Target, a Brevundimonas type II toxin-antitoxin VapC family toxin (possibly one domain of it): MRYLLDTNVAIWLIAKPERLSGLTLERLGDTSNDLVVSAVSVVEVAIKRSLGKLDINERFIEELQAQDCRFLSVNVRHAWQVSSLPWIHRDPFDRLIVAQAQIEGATLVTSDRTLIDYDVQVLLV

Starting nanobody (VHH), numbered sequentially rather than by an antibody scheme: QVQLVESGGALVQPGGSLRLSCAASGFTFDLYAMRWYRQAPGKEREWVAGMRSFNDSTSYEDSVKGRFTISRDDARNTVYLQMNSLKPEDTAVYYCNVFVRKLYWGQGTQVTVSS

Backbone model:
Amino acid sequence: MRYLLDTNVAIWLIAKPERLSGLTLERLGDTSNDLVVSAVSVVEVAIKRSLGKLDINERFIEELQAQDCRFLSVNVRHAWQVSSLPWIHRDPFDRLIVAQAQIEGATLVTSDRTLIDYDVQVLLV
Amino acid sequence: QVQLVESGGALVQPGGSLRLSCAASGFTFDLYAMRWYRQAPGKEREWVAGMRSFNDSTSYEDSVKGRFTISRDDARNTVYLQMNSLKPEDTAVYYCNVFVRKLYWGQGTQVTVSS
Repeated sequence: MRYLLDTNVAIWLIAKPERLSGLTLERLGDTSNDLVVSAVSVVEVAIKRSLGKLDINERFIEELQAQDCRFLSVNVRHAWQVSSLPWIHRDPFDRLIVAQAQIEGATLVTSDRTLIDYDVQVLLV
Repeated sequence: QVQLVESGGALVQPGGSLRLSCAASGFTFDLYAMRWYRQAPGKEREWVAGMRSFNDSTSYEDSVKGRFTISRDDARNTVYLQMNSLKPEDTAVYYCNVFVRKLYWGQGTQVTVSS
């Protein structure tokens, strides 16, 4: 299974894993599964940090790597795929992550129930 | 191999204080969030407190807020739970816990609050 974590789930995994169920942690911890975090999530965290809304440093990246998360770059195909998404959700970060999940054939791991309505496999946490 | 060893559990009177310690080894301690859980007789294990590895962010279960404090010493690979204003309902085996691709638990330390 390839899991693309949304930004909140990635933060919970490293900072507040008690917010994730034991079943979810078993799935994400299973080494047969491939954990992926988008560069879009890194941008979202970096912006929030620069605005003073989130006190995170570069250790966020090291902590995700310590859980064997791989980072997914944004390419032109990912970016343009956003144009094909229905207007279910207005957040540009979430829309780009959904587009990446579609292109990469990944299951999107999210706590946002509104993302279920996109044409993508969702693991709701 | 990840190992967690709790210590400091004791018998104390209501209103007393106690400090638990958890010595950790087998992983890069300062990259992982650490947590305390407890299990009272006949009950399910429940989350008590957690601490992120960066920015010292802490979180607590509602019934212990203001009474319990989690802290960590990254140089000593140790996480602590300072427990003040102890009540009989705090009686439990206390466990520390970490997620390093799977959940790891210590052996636990017994805390008993009784007159």

The site on the target spanned helical residues around L13 to L28 and R59 to Q67, neighboring loops including D30, I56 and D68, and strand residues N33 and L35. All structures here were modeled, and every outcome is a prediction drawn from them, not a measurement. Each design was built on the best so far, the incumbent, and compared with it. Mutations always refer to the binder.

## Design 1: L31F/R52Y

In CDR1, L31 lay against target E62 and A66, while R52 in CDR2 rested on target A15. The double mutant was predicted to bind far more weakly. No reliable pose emerged, so crowding by the rings is only a guess.

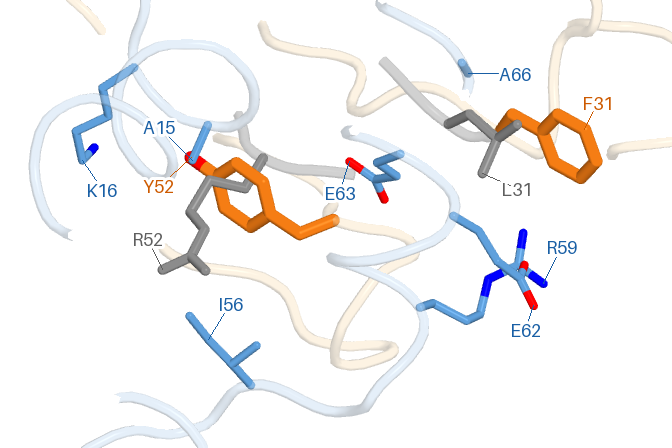
L31F/R52Y near target A15, E62 and A66, with old side chains gray, new ones orange and target residues blue. The close-ups each come from a single predicted structure, whose polar contacts are dashed; the text goes by what most predictions agree on, which may be fewer bonds.

## Design 2: Y32W/S57T

Y32 in CDR1 contacted target A66 and Q67 and hydrogen-bonded to the A66 backbone; S57 in CDR2 only grazed target K16. The calculation strongly disfavored this pair and gave no dependable pose. Tryptophan may have fitted the tyrosine's place poorly, but the mutations were not separated.

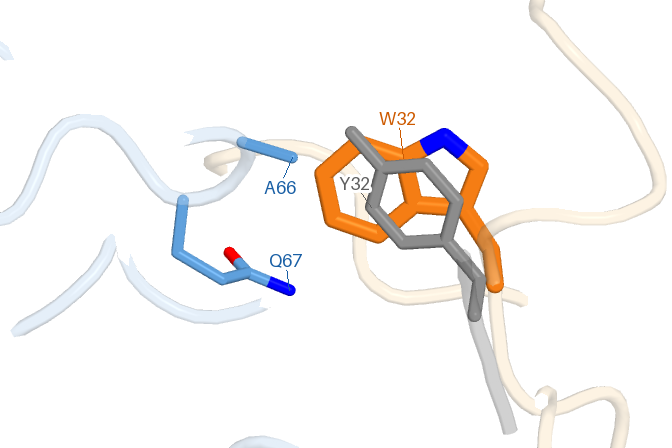
Y32W beside target A66 and Q67.

## Design 3: L31F/F99W

L31F was paired here with a change at F99 in CDR3, which touched target L13, L25 and Q67. This was expected to be a much weaker binder. Yet W99 also reached target L28 and G29 and hydrogen-bonded to the L25 backbone, and F31 added target R59. Binder R101 gained target T31 but lost its bond to G29. Extra contacts did not mean a better fit.

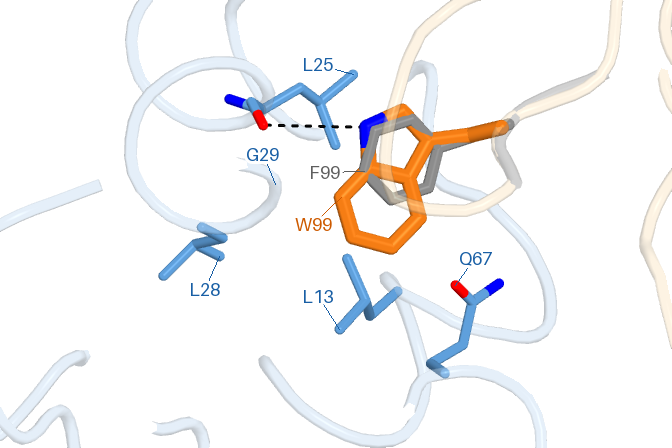
F99W among target L13, L25, L28, G29 and Q67.

## Design 4: L31S/R101G

L31 covered target E62 and A66. R101 in CDR3 formed a salt bridge with target D68 and hydrogen bonds to the backbone of target L28, G29, D30 and Q67. Predicted binding fell sharply, with no trustworthy pose. Glycine cannot supply that side-chain network, a plausible cause, though serine also removed nonpolar surface.

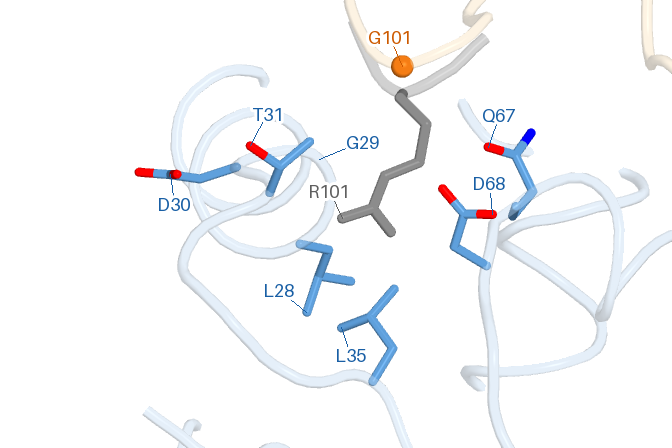
R101G laid onto the incumbent's pose, near target L28, G29, D30 and D68.

## Design 5: L31H/Y32P

Both replaced CDR1 residues had leaned on target A66. The design was heavily disfavored by the calculation and could not be placed confidently. Proline removes the ring and restricts the backbone, which may have distorted the loop.

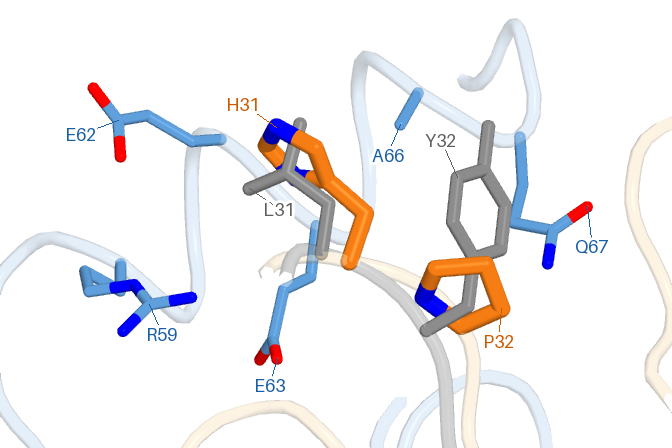
L31H/Y32P laid onto the incumbent's pose, near target E62, A66 and Q67.

## Design 6: D30S/F99L

Binder D30 in CDR1 made a salt bridge with target R59, and F99 sat on target L13, L25 and Q67. The variant was predicted to bind more tightly and became the incumbent. S30 only brushed R59, but L99 kept the old contacts and added target P17. Binder R101 gained target L35 while losing its G29 bond. Leucine may have suited the nonpolar patch better, though serine could share the credit.

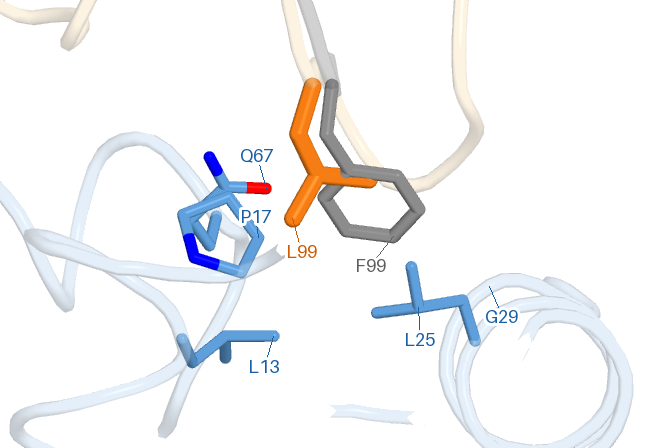
F99L with target L13, P17, L25 and Q67.

## Design 7: F54Y/R101H

F54 in CDR2 now contacted target N57 and R59, and R101 still paired with target D68. A much weaker binder was expected, and the pose was uncertain. Histidine is shorter than arginine and mostly neutral, so it probably could not sustain the same bonds.

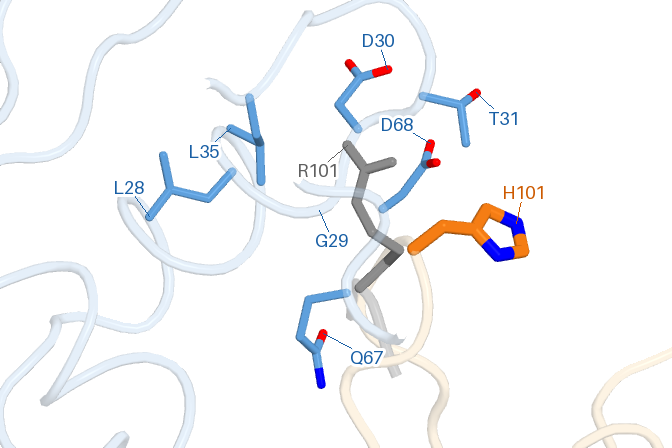
R101H near target L28, D30, L35 and D68.

## Design 8: L31T/S59A

L31 rested on target A66, while S59 in CDR2 lightly touched target K16 and E18. The calculation disfavored this by a wide margin, yielding no convincing pose. Those modest contacts did not readily explain so large a drop.

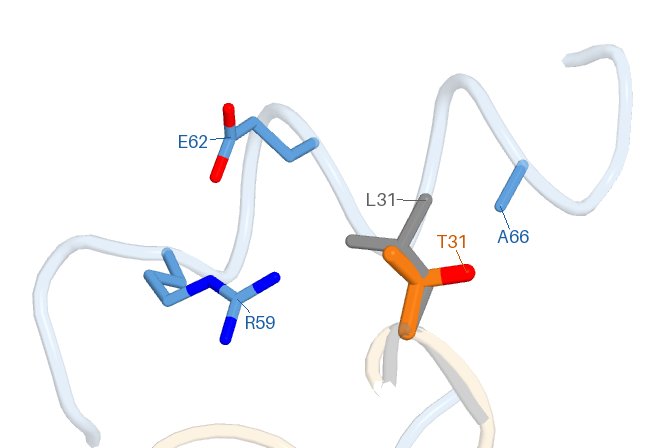
L31T laid onto the incumbent's pose, near target R59, E62 and A66.

## Design 9: R35L/R101T

Each arginine had a salt bridge: R35 in CDR1 with target E18, beside its contact with P17, and R101 with target D68. Without them, the nanobody was predicted to bind far more weakly. The pose shifted, taking L35 of the binder to target T31 and leaving T101 without a stable partner. The two charge pairs may have helped set the orientation.

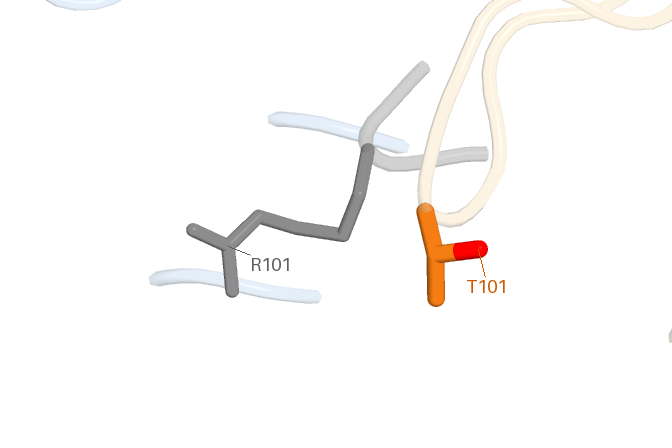
R101T with the old binder laid onto the new pose, and no target residue near enough to draw.

## Design 10: R52T/V100R

R52 touched target A15 and I56 and formed a salt bridge with target E63; V100 in CDR3 skimmed target Q67. This design was favored by the calculation, and both mutations were carried forward. T52 kept only A15, and R100 hardly engaged Q67. However, binder F54 moved from target N57 and R59 onto A15 and I56, and binder S53 gained a backbone hydrogen bond to R59. The smaller threonine may have made room for the ring, although it was not tested alone.

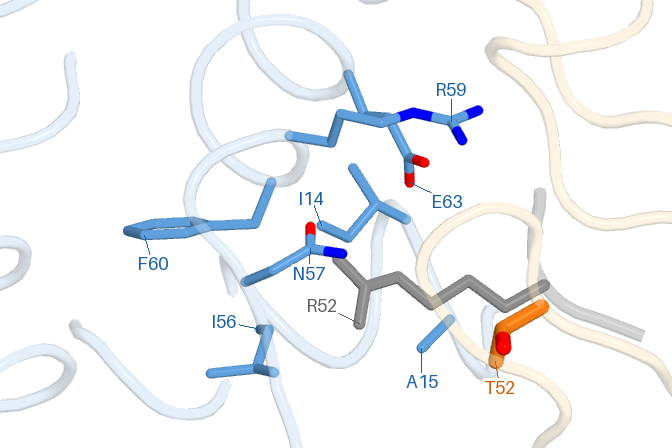
R52T near target A15, I56, R59 and E63.

## Design 11: F54P/R101S

F54 now nestled among target I14, A15, I56 and E63, and R101 bonded to target D68 and the backbone of L28, D30 and N33. The calculation was strongly against the pair, with no reliable pose. Two extensive sets of interactions were probably lost together.

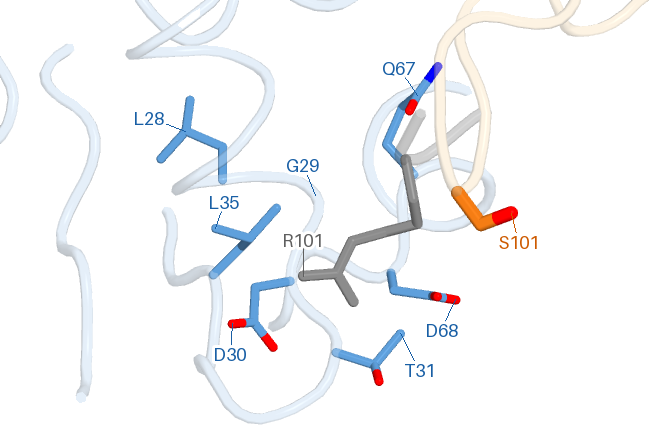
R101S laid onto the incumbent's pose, near target L28, D30, L35 and D68.

## Design 12: L31Y/A33Y

In CDR1, L31 contacted target A66, and A33 sat at the edge of target I14 and A15. The result was expected to be a far weaker binder. Y33 did pack against target I14, A15 and P17 and hydrogen-bond to the A15 backbone. But Y31 traded A66 for target R59, and binder S53 lost its R59 bond, so the added bulk may have unseated neighboring contacts.

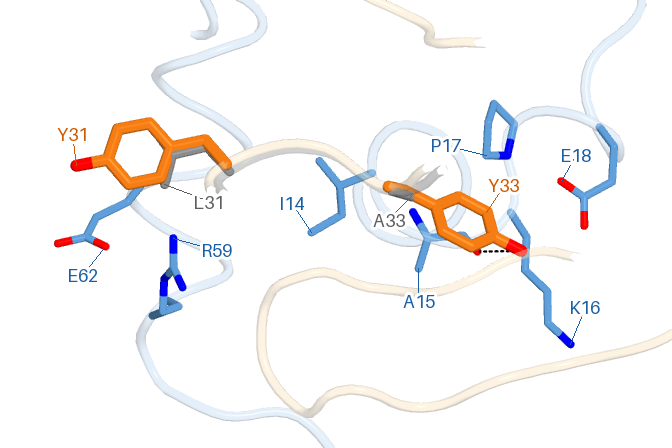
L31Y/A33Y with target I14, A15, P17 and R59.

## Design 13: N55D/R101P

N55 in CDR2 hydrogen-bonded to the backbone of target D55, and R101 held its network around target D68. Much weaker binding was predicted, without a credible pose. Proline offers no hydrogen-bond donor, and the new aspartate may have been repelled by target D55.

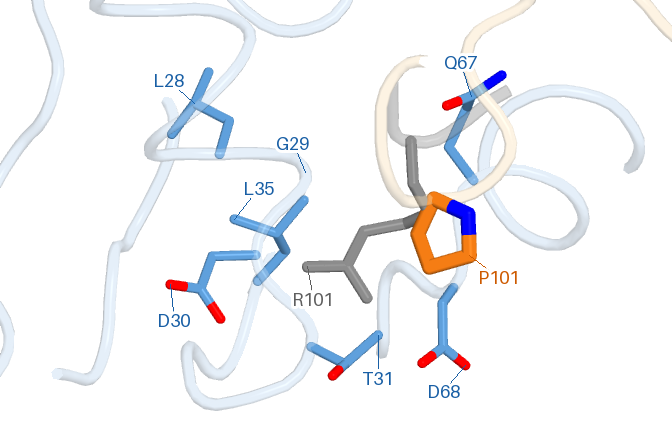
R101P near target L28, D30, Q67 and D68.

## Design 14: L99F/R101Y

L99 lay on target L13, P17 and L25, two positions from R101 and its salt bridge to target D68. The aromatic pair was strongly disfavored by the calculation, and its placement was unclear. Tyrosine presumably could not replace arginine's charge and multiple donors.

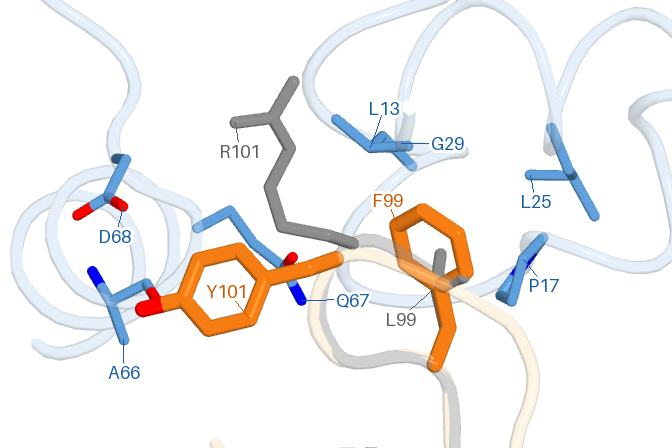
L99F/R101Y near target L13, P17, L25 and D68.

## Design 15: L31I/L99F

These leucines contacted target A66 and the target L13/P17/L25 patch, respectively. Despite the conservative swaps, the design was predicted to bind much more weakly. I31 made only glancing contacts, F99 missed P17, and binder R101 lost target N33 and L35. This mirrored design 6, hinting that leucine at 99 helped seat R101, though L31I might equally explain the drop.

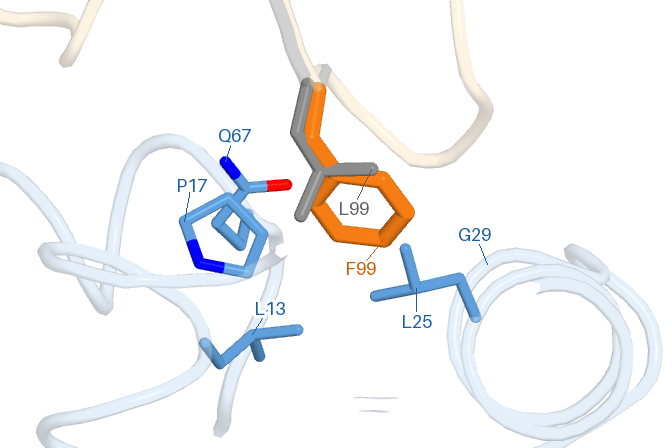
L99F with target L13, P17, L25 and Q67.

## Design 16: Y32P/F54Y

Y32 packed against and hydrogen-bonded to target A66, while F54 occupied the target I14/A15/I56/E63 patch. A far weaker binder was expected. Y54 kept most of its patch but lost E63. P32 merely grazed E63, binder L31 left A66, and binder R35 lost its salt bridge to target E18. Disruption of CDR1 seemed the likelier cause.

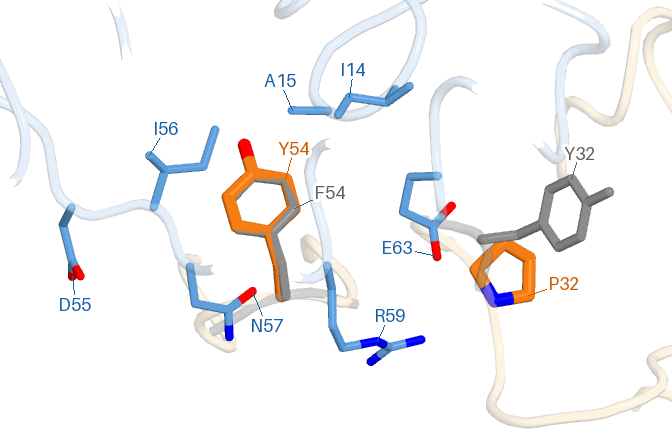
Y32P/F54Y near target I14, A15, I56 and E63.

## Design 17: T52P/R101L

T52 touched target A15, and R101 linked target D68 to the backbone around L28 to N33. The calculation disfavored the design, though less severely than the earlier R101 replacements. P52 retained A15, and L101 kept its packing on target Q67 and D68 and its backbone bond to Q67. Leucine may have mimicked arginine's nonpolar stem while lacking the bonds made by its tip.

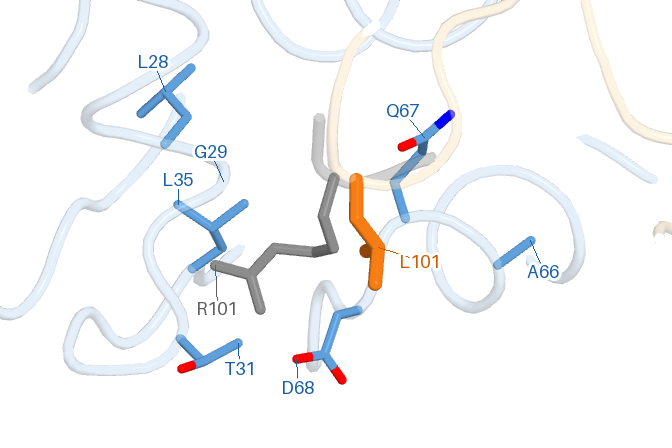
R101L with target G29, L35, Q67 and D68.

## Design 18: Y32F/R100Q

Y32 had both packing and a hydrogen bond at target A66, whereas R100 scarcely touched target Q67. Predicted binding was about the same, and the incumbent stayed. F32 kept the packing without the bond, and Q100 remained peripheral. Unless the changes offset each other, neither the hydroxyl nor the charge mattered much.

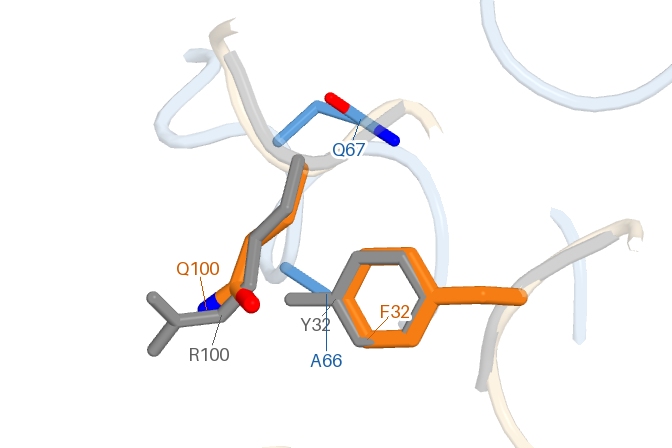
Y32F/R100Q beside target A66 and Q67.

## Design 19: D56G/S57A

Neither D56 nor S57 in CDR2 made a lasting contact with the target. The variant was expected to be a stronger binder and became the incumbent. The new residues made no steady contacts either, and binder S53 lost its bond to target R59, so contacts did not explain the gain. Glycine may have eased the loop's turn, or removing a negative charge may have helped near the target's acidic residues.

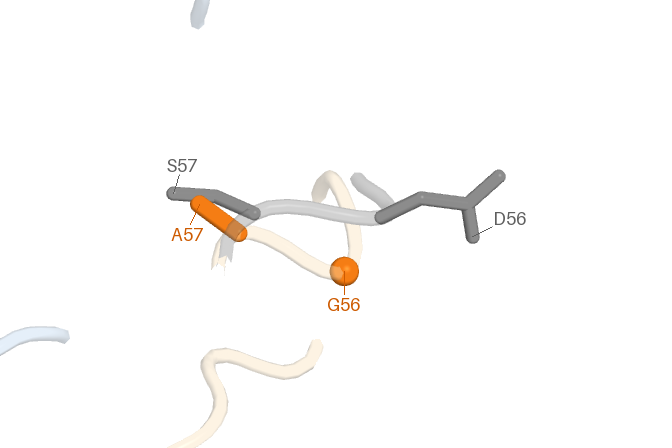
D56G/S57A, with no target residue near enough to draw.

## What the predictions favored

Design 19 was the best overall, carrying D30S/R52T/D56G/S57A/F99L/V100R. It had a confidently modeled interface and was predicted to bind far more tightly than the start.

Final sequence: QVQLVESGGALVQPGGSLRLSCAASGFTFSLYAMRWYRQAPGKEREWVAGMTSFNGATSYEDSVKGRFTISRDDARNTVYLQMNSLKPEDTAVYYCNVLRRKLYWGQGTQVTVSS

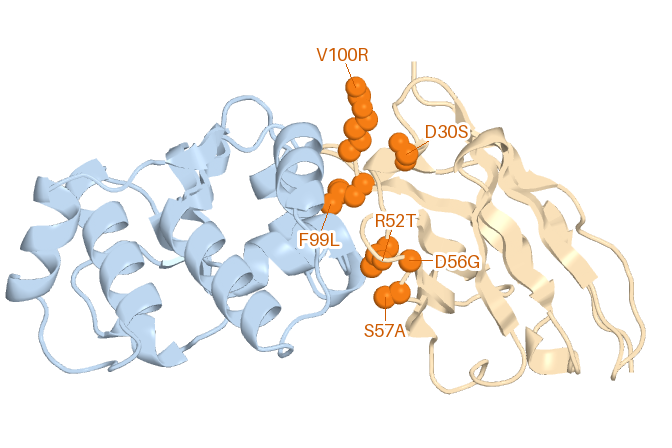
The final complex, with the target pale blue, the binder pale orange and side chains that differ from the start as orange spheres.

Mutations always came in pairs, so preferences at single positions remain inferences. In CDR3, the predictions favored arginine at 101, pairing with target D68 and donating hydrogen bonds to the backbone of target L28, D30 and N33. They favored leucine over an aromatic at 99, against target L13, P17 and L25, while position 100 appeared tolerant.

In CDR1, they favored leucine at 31 and a tyrosine or phenylalanine at 32, both on target A66, with R35 retained beside target P17. In CDR2, they favored phenylalanine at 54 against target I14, A15 and I56, a compact threonine at 52, and small neutral residues at 56 and 57. Binder S53 and N55 supplied hydrogen bonds to target E63 and D55.

The changes to avoid, by these predictions, were replacing L31 or R101, putting proline or tryptophan at 32, and adding bulk at 33 or 99 just to gain contacts. Salt bridges were not all worth keeping: those at binder positions 30 and 52 disappeared in favored designs, whereas every design lacking the one at 101 was disfavored.